Interviewer: The starting design is a 70-residue minibinder against a ScyD/ScyE family protein from Flavobacteriaceae.

The target sequence is: MKIAFISLLLTIATTCNRPLLELEVIDTTLLENVPSASGITKAGDKFFVIGDDSPYLFKVDEDGRILDKSLIYSTELLDGNRLDKVKKPDFEALESVNENEILAFGSGAKSPERDIFLHITLNDSINVNTYQVSEFYDHLRKHHALDGAHLNIEGVALYHENIYLFNRGKNVIFIFDYSDLLDYLEGRKTFSEPQALVYKLPQIDGFESGFSGATILEEENLVLFTASVEKTGTAYNDGQIAGSFIGAIPIVNNTFSKKYGVAAIPNNDTPLKVESVTVAEKTPDGKLRLSLVTDDDKGNSIRLNCLLKI

The binder starts as: MRMFGFHFQLSKDVSVFLVAILKDDGTYEVREWVFEDKDFKELPDVDLSGIVAKDEEELYQKVKARYDNR

A model of the two together, with the target as the first chain:
Amino acid sequence: MKIAFISLLLTIATTCNRPLLELEVIDTTLLENVPSASGITKAGDKFFVIGDDSPYLFKVDEDGRILDKSLIYSTELLDGNRLDKVKKPDFEALESVNENEILAFGSGAKSPERDIFLHITLNDSINVNTYQVSEFYDHLRKHHALDGAHLNIEGVALYHENIYLFNRGKNVIFIFDYSDLLDYLEGRKTFSEPQALVYKLPQIDGFESGFSGATILEEENLVLFTASVEKTGTAYNDGQIAGSFIGAIPIVNNTFSKKYGVAAIPNNDTPLKVESVTVAEKTPDGKLRLSLVTDDDKGNSIRLNCLLKI
Amino acid sequence: MRMFGFHFQLSKDVSVFLVAILKDDGTYEVREWVFEDKDFKELPDVDLSGIVAKDEEELYQKVKARYDNR
Repeated sequence: MKIAFISLLLTIATTCNRPLLELEVIDTTLLENVPSASGITKAGDKFFVIGDDSPYLFKVDEDGRILDKSLIYSTELLDGNRLDKVKKPDFEALESVNENEILAFGSGAKSPERDIFLHITLNDSINVNTYQVSEFYDHLRKHHALDGAHLNIEGVALYHENIYLFNRGKNVIFIFDYSDLLDYLEGRKTFSEPQALVYKLPQIDGFESGFSGATILEEENLVLFTASVEKTGTAYNDGQIAGSFIGAIPIVNNTFSKKYGVAAIPNNDTPLKVESVTVAEKTPDGKLRLSLVTDDDKGNSIRLNCLLKI
Repeated sequence: MRMFGFHFQLSKDVSVFLVAILKDDGTYEVREWVFEDKDFKELPDVDLSGIVAKDEEELYQKVKARYDNR
């Protein structure tokens, strides 16, 4: 029995520690009426999309068609922590906590304009609590894991008690207890230094990919993340889109592995910059159907309908 | 193309994060790496290119050997 027991353990460990991702794009849809789509999440049986320069949360169907929109950001919500009225938020991270609760984070790439957190409740009507989070983000900007790199939050995920913020530029994941973070933001607790994880991600043409989105596969104990590459060496601020990856980080003993697997997101004729991912369903054969929001070289926002085999 | 990221501790203060591809024959080939020092000191300039390994244990041993012989 020792041989059978050892074989079983090795099989389980191999599957958990080395995800072999295979991604197939089933179809694509142009998101014509969602400006600069930057995040997608599923809450209950509903899909929601946000744009980085739009004040709306868009409710969409499985094909990406807009069913409804709700105002989630307004200068009328400012009191005491005023925001520049002419500047739009840069919401880059969107994730549901549960069927009635969605989080949106501004990137923090410019302070204070992008230091915004939205706590969205979906009960009978949409209720939005808006937080100016410059003091919180200043703690992250000074965190040793960034090592002087710029703050640029592009993903958010939740697993058990924790919330995870994914930084692009230097690939860092900040880890907080979710209820403690909310209590801190509401003035009930003092700041606690987060744990942080640093990752090296694959390059295209010498340019490292950066986190752009994340979600948790709770049953599989996996972090599902997206990453994209922009080239910045051509003397232009908006780098050329070079390509994108989808990846998985195993969660072992409630801890993110230092190991991960990735697969390239297919680029036919036009490279795509992936912005966000959500799980639409688990198919009967155990694959995951995913919705990805991407940008092309022509300034279009494109939804990819994909199958992922792990 | 499938790629894997690994993080190996090489000494008390120095670690490496590396990216390898999974080749058709089932082996890993190192493509990219970055060394880290917990005290943010000057990092080693060690070439890890050309390392091919059948599994993670062999990958670590080959990386460690190049680091140790620097």

How does it sit?

Designer: Its first strand pairs with a target strand, through backbone hydrogen bonds from binder Met3 and Gly5 to target Val262 and Tyr260. Its second and third strands cover target Tyr199 to Gln203, and its helix offers Glu56 to target Arg18 and Lys259. All structures and outcomes here come from computed models, not from measurement.

Interviewer: What does E32S, in the third strand, do in the first trial?

Designer: It is predicted to impair binding. Binder Glu32 lies against target Pro202 and Gln203 and hydrogen-bonds to the latter's backbone. Serine may be too short for that here, and the variant cannot be placed reliably.

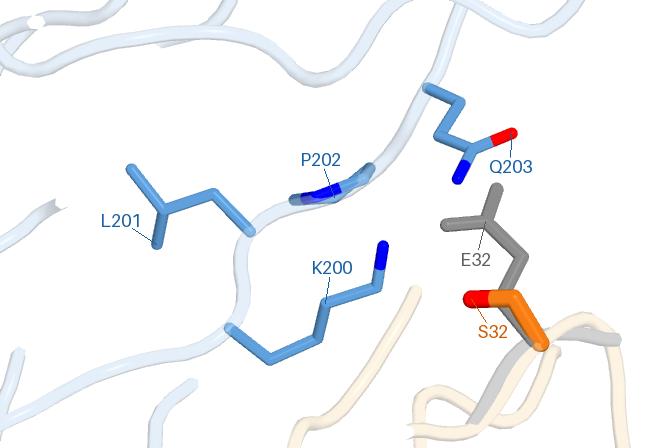
E32S is overlaid on the earlier pose, with the old side chain gray, the new one orange and target Lys200 to Gln203 blue. Here and below, any dashes link polar atoms that lie close in one sampled model; a bond that most other predictions lack is treated as absent in the text.

Interviewer: And F4W with F6Q, in the first strand?

Designer: The pair is predicted to be harmful. Binder Phe4 rests on target Arg18, Leu20 and Gly261, while binder Phe6 grazes target Lys258 and Lys259. Tryptophan may be too bulky, but no dependable complex emerges and neither mutation is isolated.

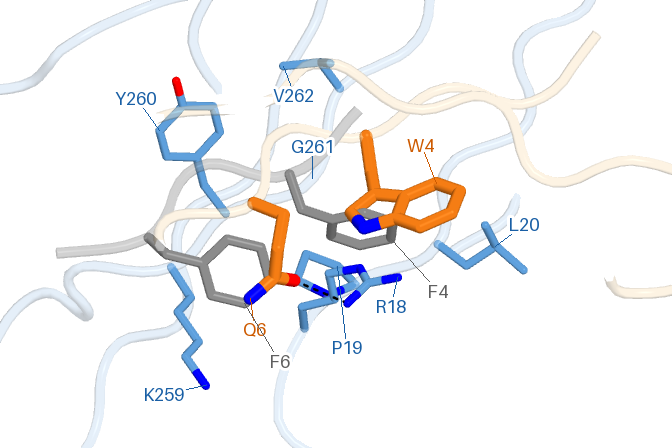
F4W and F6Q appear beside target Arg18 to Leu20 and Lys259 to Val262.

Interviewer: What about R2V, F17K and E32V together?

Designer: They are predicted to be damaging, leaving the placement uncertain. Binder Arg2 has little contact to lose, but Phe17, in the second strand, meets target Tyr199, Lys200 and Tyr260. Lysine there might repel target Lys200, and valine cannot make binder Glu32's hydrogen bond.

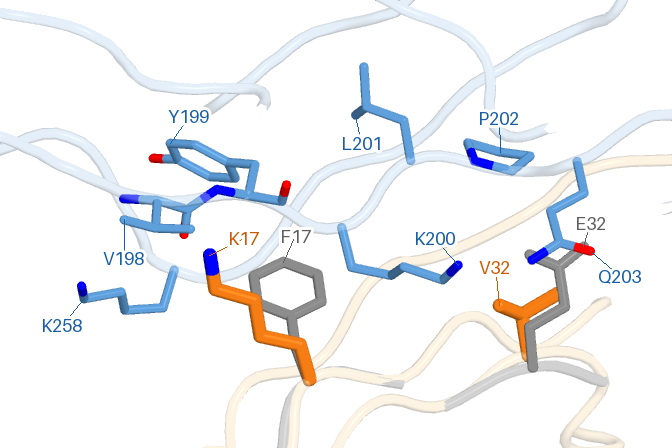
F17K and E32V are overlaid on the earlier pose near target Val198 to Gln203 and Lys258.

Interviewer: How do G5E and Y28M fare?

Designer: They are predicted to impair binding, with no clear docking position. One adds a charged side chain where the binder's backbone pairs with target Tyr260. The other removes the third-strand tyrosine that hydrogen-bonds to target Arg18. Either could matter.

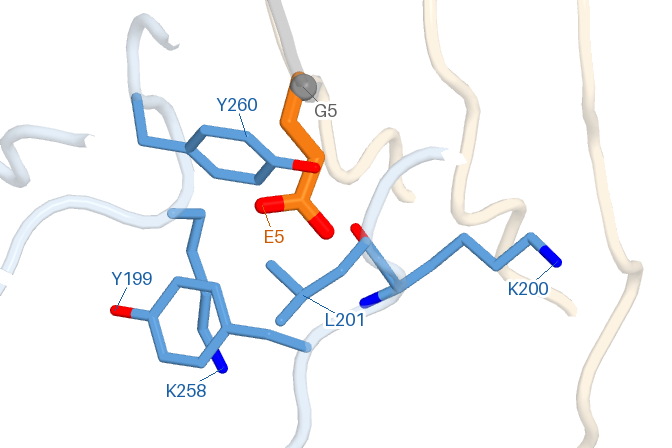
G5E is overlaid on the earlier pose near target Tyr199, Lys258 and Tyr260.

Interviewer: And G5Q alone?

Designer: This mutation is predicted to be harmful, and the binder again finds no settled position. Glutamine is neutral, so the pairing with target Tyr260 probably leaves too little room for a long side chain, charged or not.

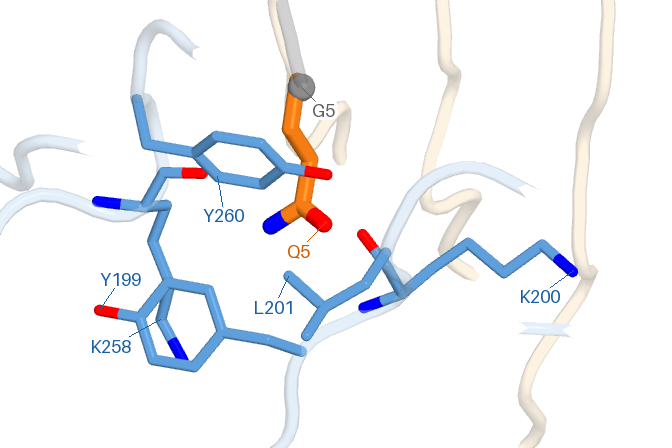
G5Q is overlaid on the earlier pose near target Tyr199, Lys258 and Tyr260.

Interviewer: What happens with F4M and the third-strand mutation E36R?

Designer: They are predicted to improve binding greatly, and this variant replaces the start as the incumbent. Binder Met4 keeps target Arg18 and trades Leu20 and Gly261 for Lys259 and Tyr260. Binder His7 gains a backbone hydrogen bond to target Lys258, extending the strand pairing, though binder Phe17 loses contacts and Glu56 loses its salt bridge to target Arg18.

Binder Glu36 only skims target Val198, and its replacement sits near the like-charged target Lys170, hardly an obvious benefit. Flexible methionine may let the strand settle, but neither mutation can take sole credit.

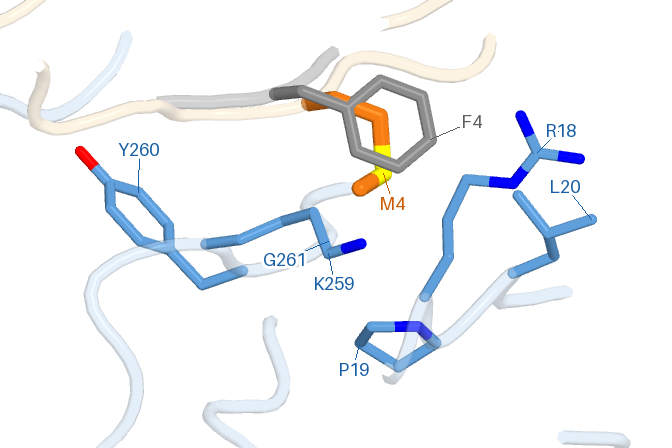
F4M appears among target Arg18 to Leu20 and Lys259 to Gly261.

Interviewer: What about E56Q, in the helix?

Designer: It is predicted to be very damaging. The salt bridge to target Lys259 disappears, and the binder docks differently, its Gln56 hydrogen-bonding to target Glu22. As glutamine is similar in size, the negative charge probably anchors the helix.

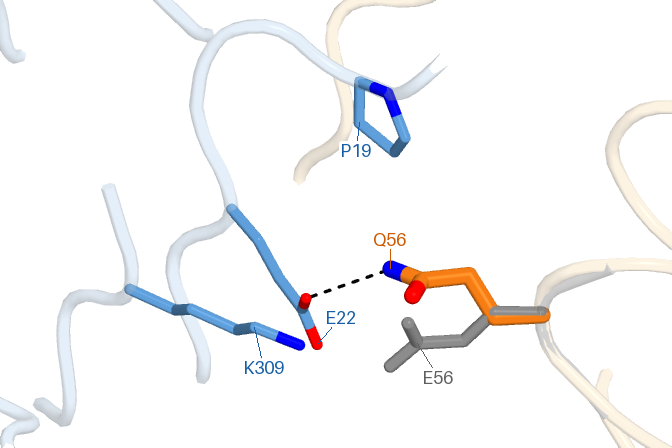
E56Q appears near target Pro19, Glu22 and Lys309, with the old binder overlaid on the new pose.

Interviewer: What do M3F, Y28D and F40I do?

Designer: They are predicted to be very harmful, yielding no trustworthy complex. Binder Met3 nestles against target Pro202 and Phe245, where a rigid ring may fit poorly. Binder Tyr28 reaches target Arg18, and Phe40, in a binder loop, covers target Ala145 and Val198. Their shorter replacements might miss those partners, but the effects cannot be separated.

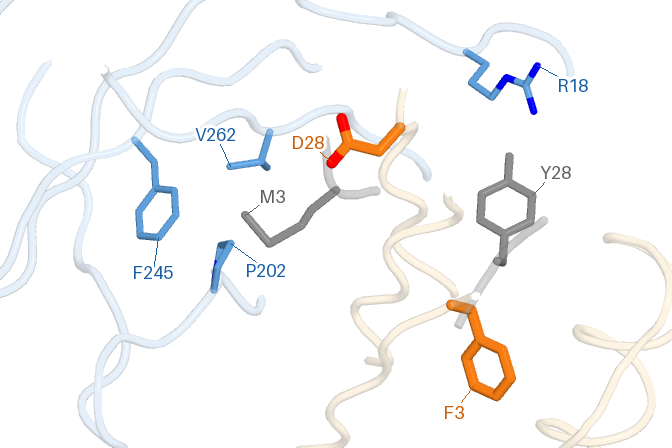
M3F and Y28D are overlaid on the earlier pose near target Arg18, Pro202, Phe245 and Val262.

Interviewer: And E32L?

Designer: Leucine is predicted to impair binding severely. In the incumbent, Glu32 forms a salt bridge with target Lys200 and a hydrogen bond to target Gln203. Leucine can make neither, and meets target Gln240 and Ile241 in a different binding arrangement.

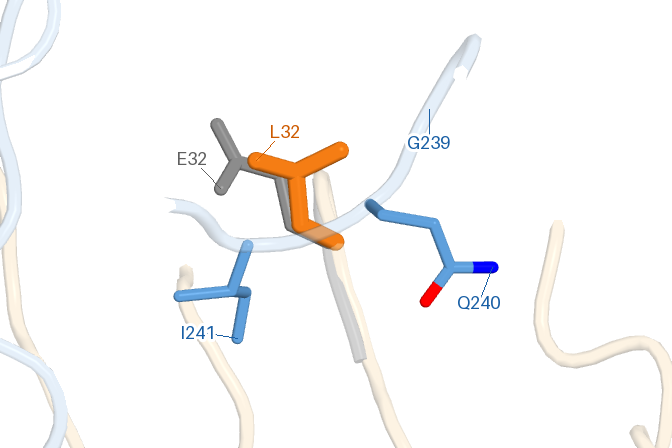
E32L appears near target Gly239 to Ile241, with the old binder overlaid on the new pose.

Interviewer: How does R2Q, in the first strand, fare?

Designer: It is predicted to be advantageous and joins the incumbent. Arginine only brushes the target, whereas glutamine rests on target Leu20 and hydrogen-bonds to the backbone of Leu21. A shorter, neutral polar side chain seems to suit this target loop.

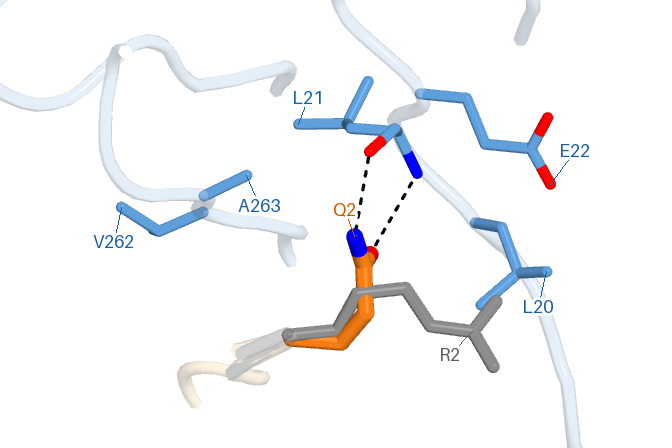
R2Q appears beside target Leu20 to Glu22, Val262 and Ala263.

Interviewer: And R31Q, in the third strand?

Designer: This is predicted to be highly damaging. Neither side chain holds a steady target contact, yet the binder shifts and its Met4 loses target Lys259. The contacts do not explain so large an effect.

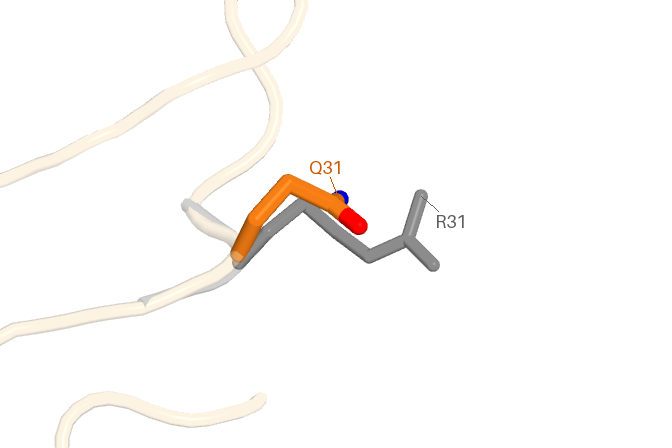
R31Q appears with the old binder overlaid on the new pose and no target residue near enough to draw.

Interviewer: What about the loop mutation D39N?

Designer: It is predicted to be harmless but no real gain, so the incumbent stays. Asparagine leans on target His144, which aspartate only grazes. Binder Val19 gains target Leu201 while binder Val34 loses target Lys200, perhaps an even trade.

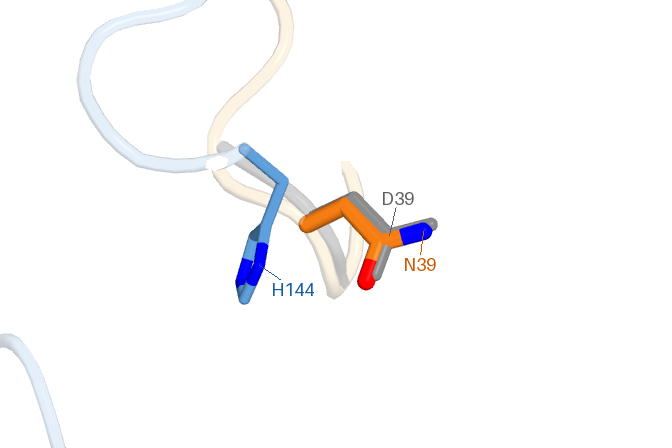
D39N appears beside target His144.

Interviewer: And M4Y with E32S and D39N?

Designer: The combination is predicted to impair binding severely, leaving the docking unresolved. Binder Met4 fits against target Pro19, Lys259 and Tyr260, where tyrosine may be too bulky. Serine gives up the charge that pairs with target Lys200. D39N is tolerated alone, so suspicion falls on the other two.

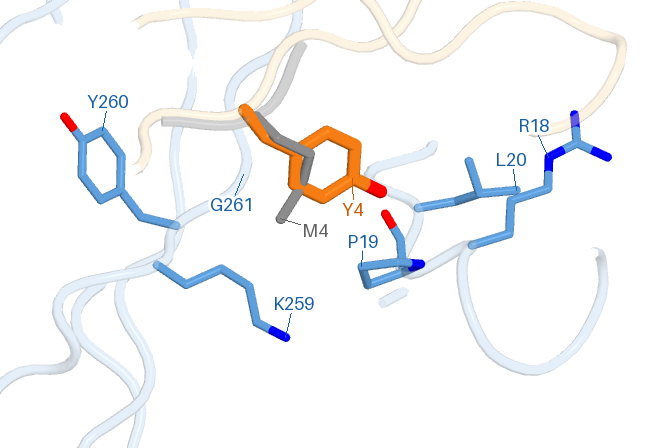
M4Y is overlaid on the earlier pose near target Arg18 to Leu20 and Lys259 to Gly261.

Interviewer: What happens with F17D, R31Q and E32S?

Designer: Together they are predicted to be helpful, and all three enter the incumbent. Binder Gln31 now hydrogen-bonds to the backbone of target Gln203, as binder Glu32 did. Ser32 still touches that residue but forfeits the salt bridge. Binder Asp17 only skims target Val198, where phenylalanine rested, though its charge may suit nearby target Lys200. Elsewhere, binder Val19 and Arg36 gain contacts, while Met4 loses target Tyr260 and binder His7 its backbone bond.

R31Q and E32S are each predicted to be harmful alone in earlier designs. Serine may make room for glutamine to take over the bond, but F17D could also contribute.

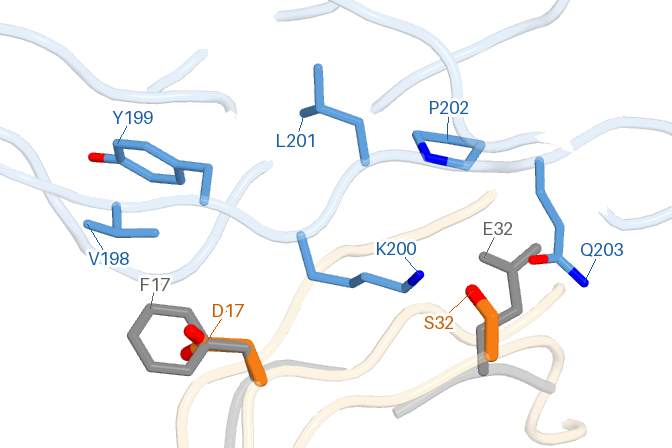
E32S and F17D appear near target Val198 to Gln203.

Interviewer: And M3G, H7Y and D39H?

Designer: They are predicted to be tolerated, with little change, so the incumbent stays. Binder Gly3 loses methionine's side-chain contacts but keeps the backbone bond to target Val262. Binder Tyr7 still meets target Lys258, and binder His39 merely brushes target His144. New contacts may compensate: binder Met1 reaches target Phe245, and binder Asp17 forms a salt bridge with target Lys258.

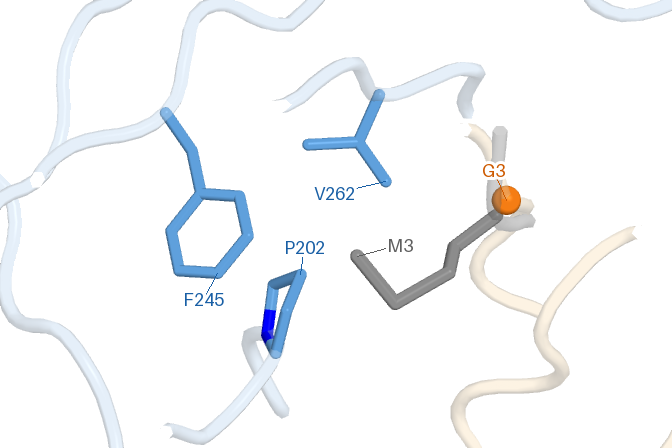
M3G appears beside target Pro202, Phe245 and Val262.

Interviewer: Which design ranks best overall?

Designer: The one carrying R2Q, F4M, F17D, R31Q, E32S and E36R, which together are predicted to improve binding greatly over the start, with a confidently modelled interface.

Its sequence is: MQMMGFHFQLSKDVSVDLVAILKDDGTYEVQSWVFRDKDFKELPDVDLSGIVAKDEEELYQKVKARYDNR

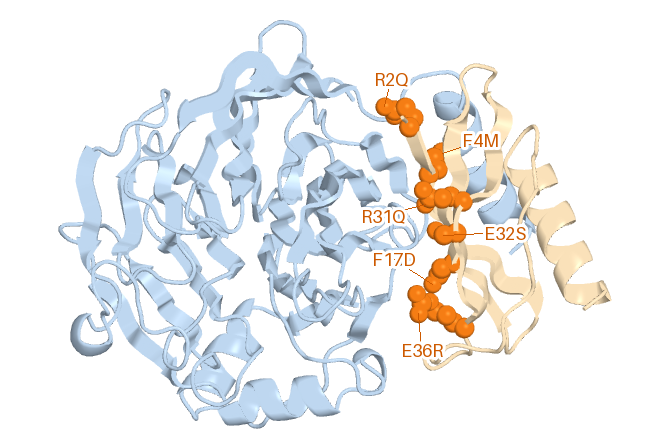
The whole final complex shows the target pale blue, the binder pale orange and side chains differing from the start as orange spheres.

Interviewer: What does this target want from a binder?

Designer: The predictions favor a first strand paired with target Tyr260 and Val262, carrying glutamine at binder position 2, flexible methionine at 4 and glycine at 5. They favor a negative charge at 56 for target Lys259, and a hydrogen bond to target Gln203's backbone, from binder Glu32 or from Gln31 alongside Ser32 and Asp17. Binder Met3, Val19, Val34 and Phe40 supply hydrophobic contact, though Met3's side chain seems dispensable when others compensate, and position 39 is permissive.

They disfavor long side chains at 5 and leucine at 32, and, less certainly, large aromatics at 4 and lysine at 17. Positions 31 and 32 are best judged together.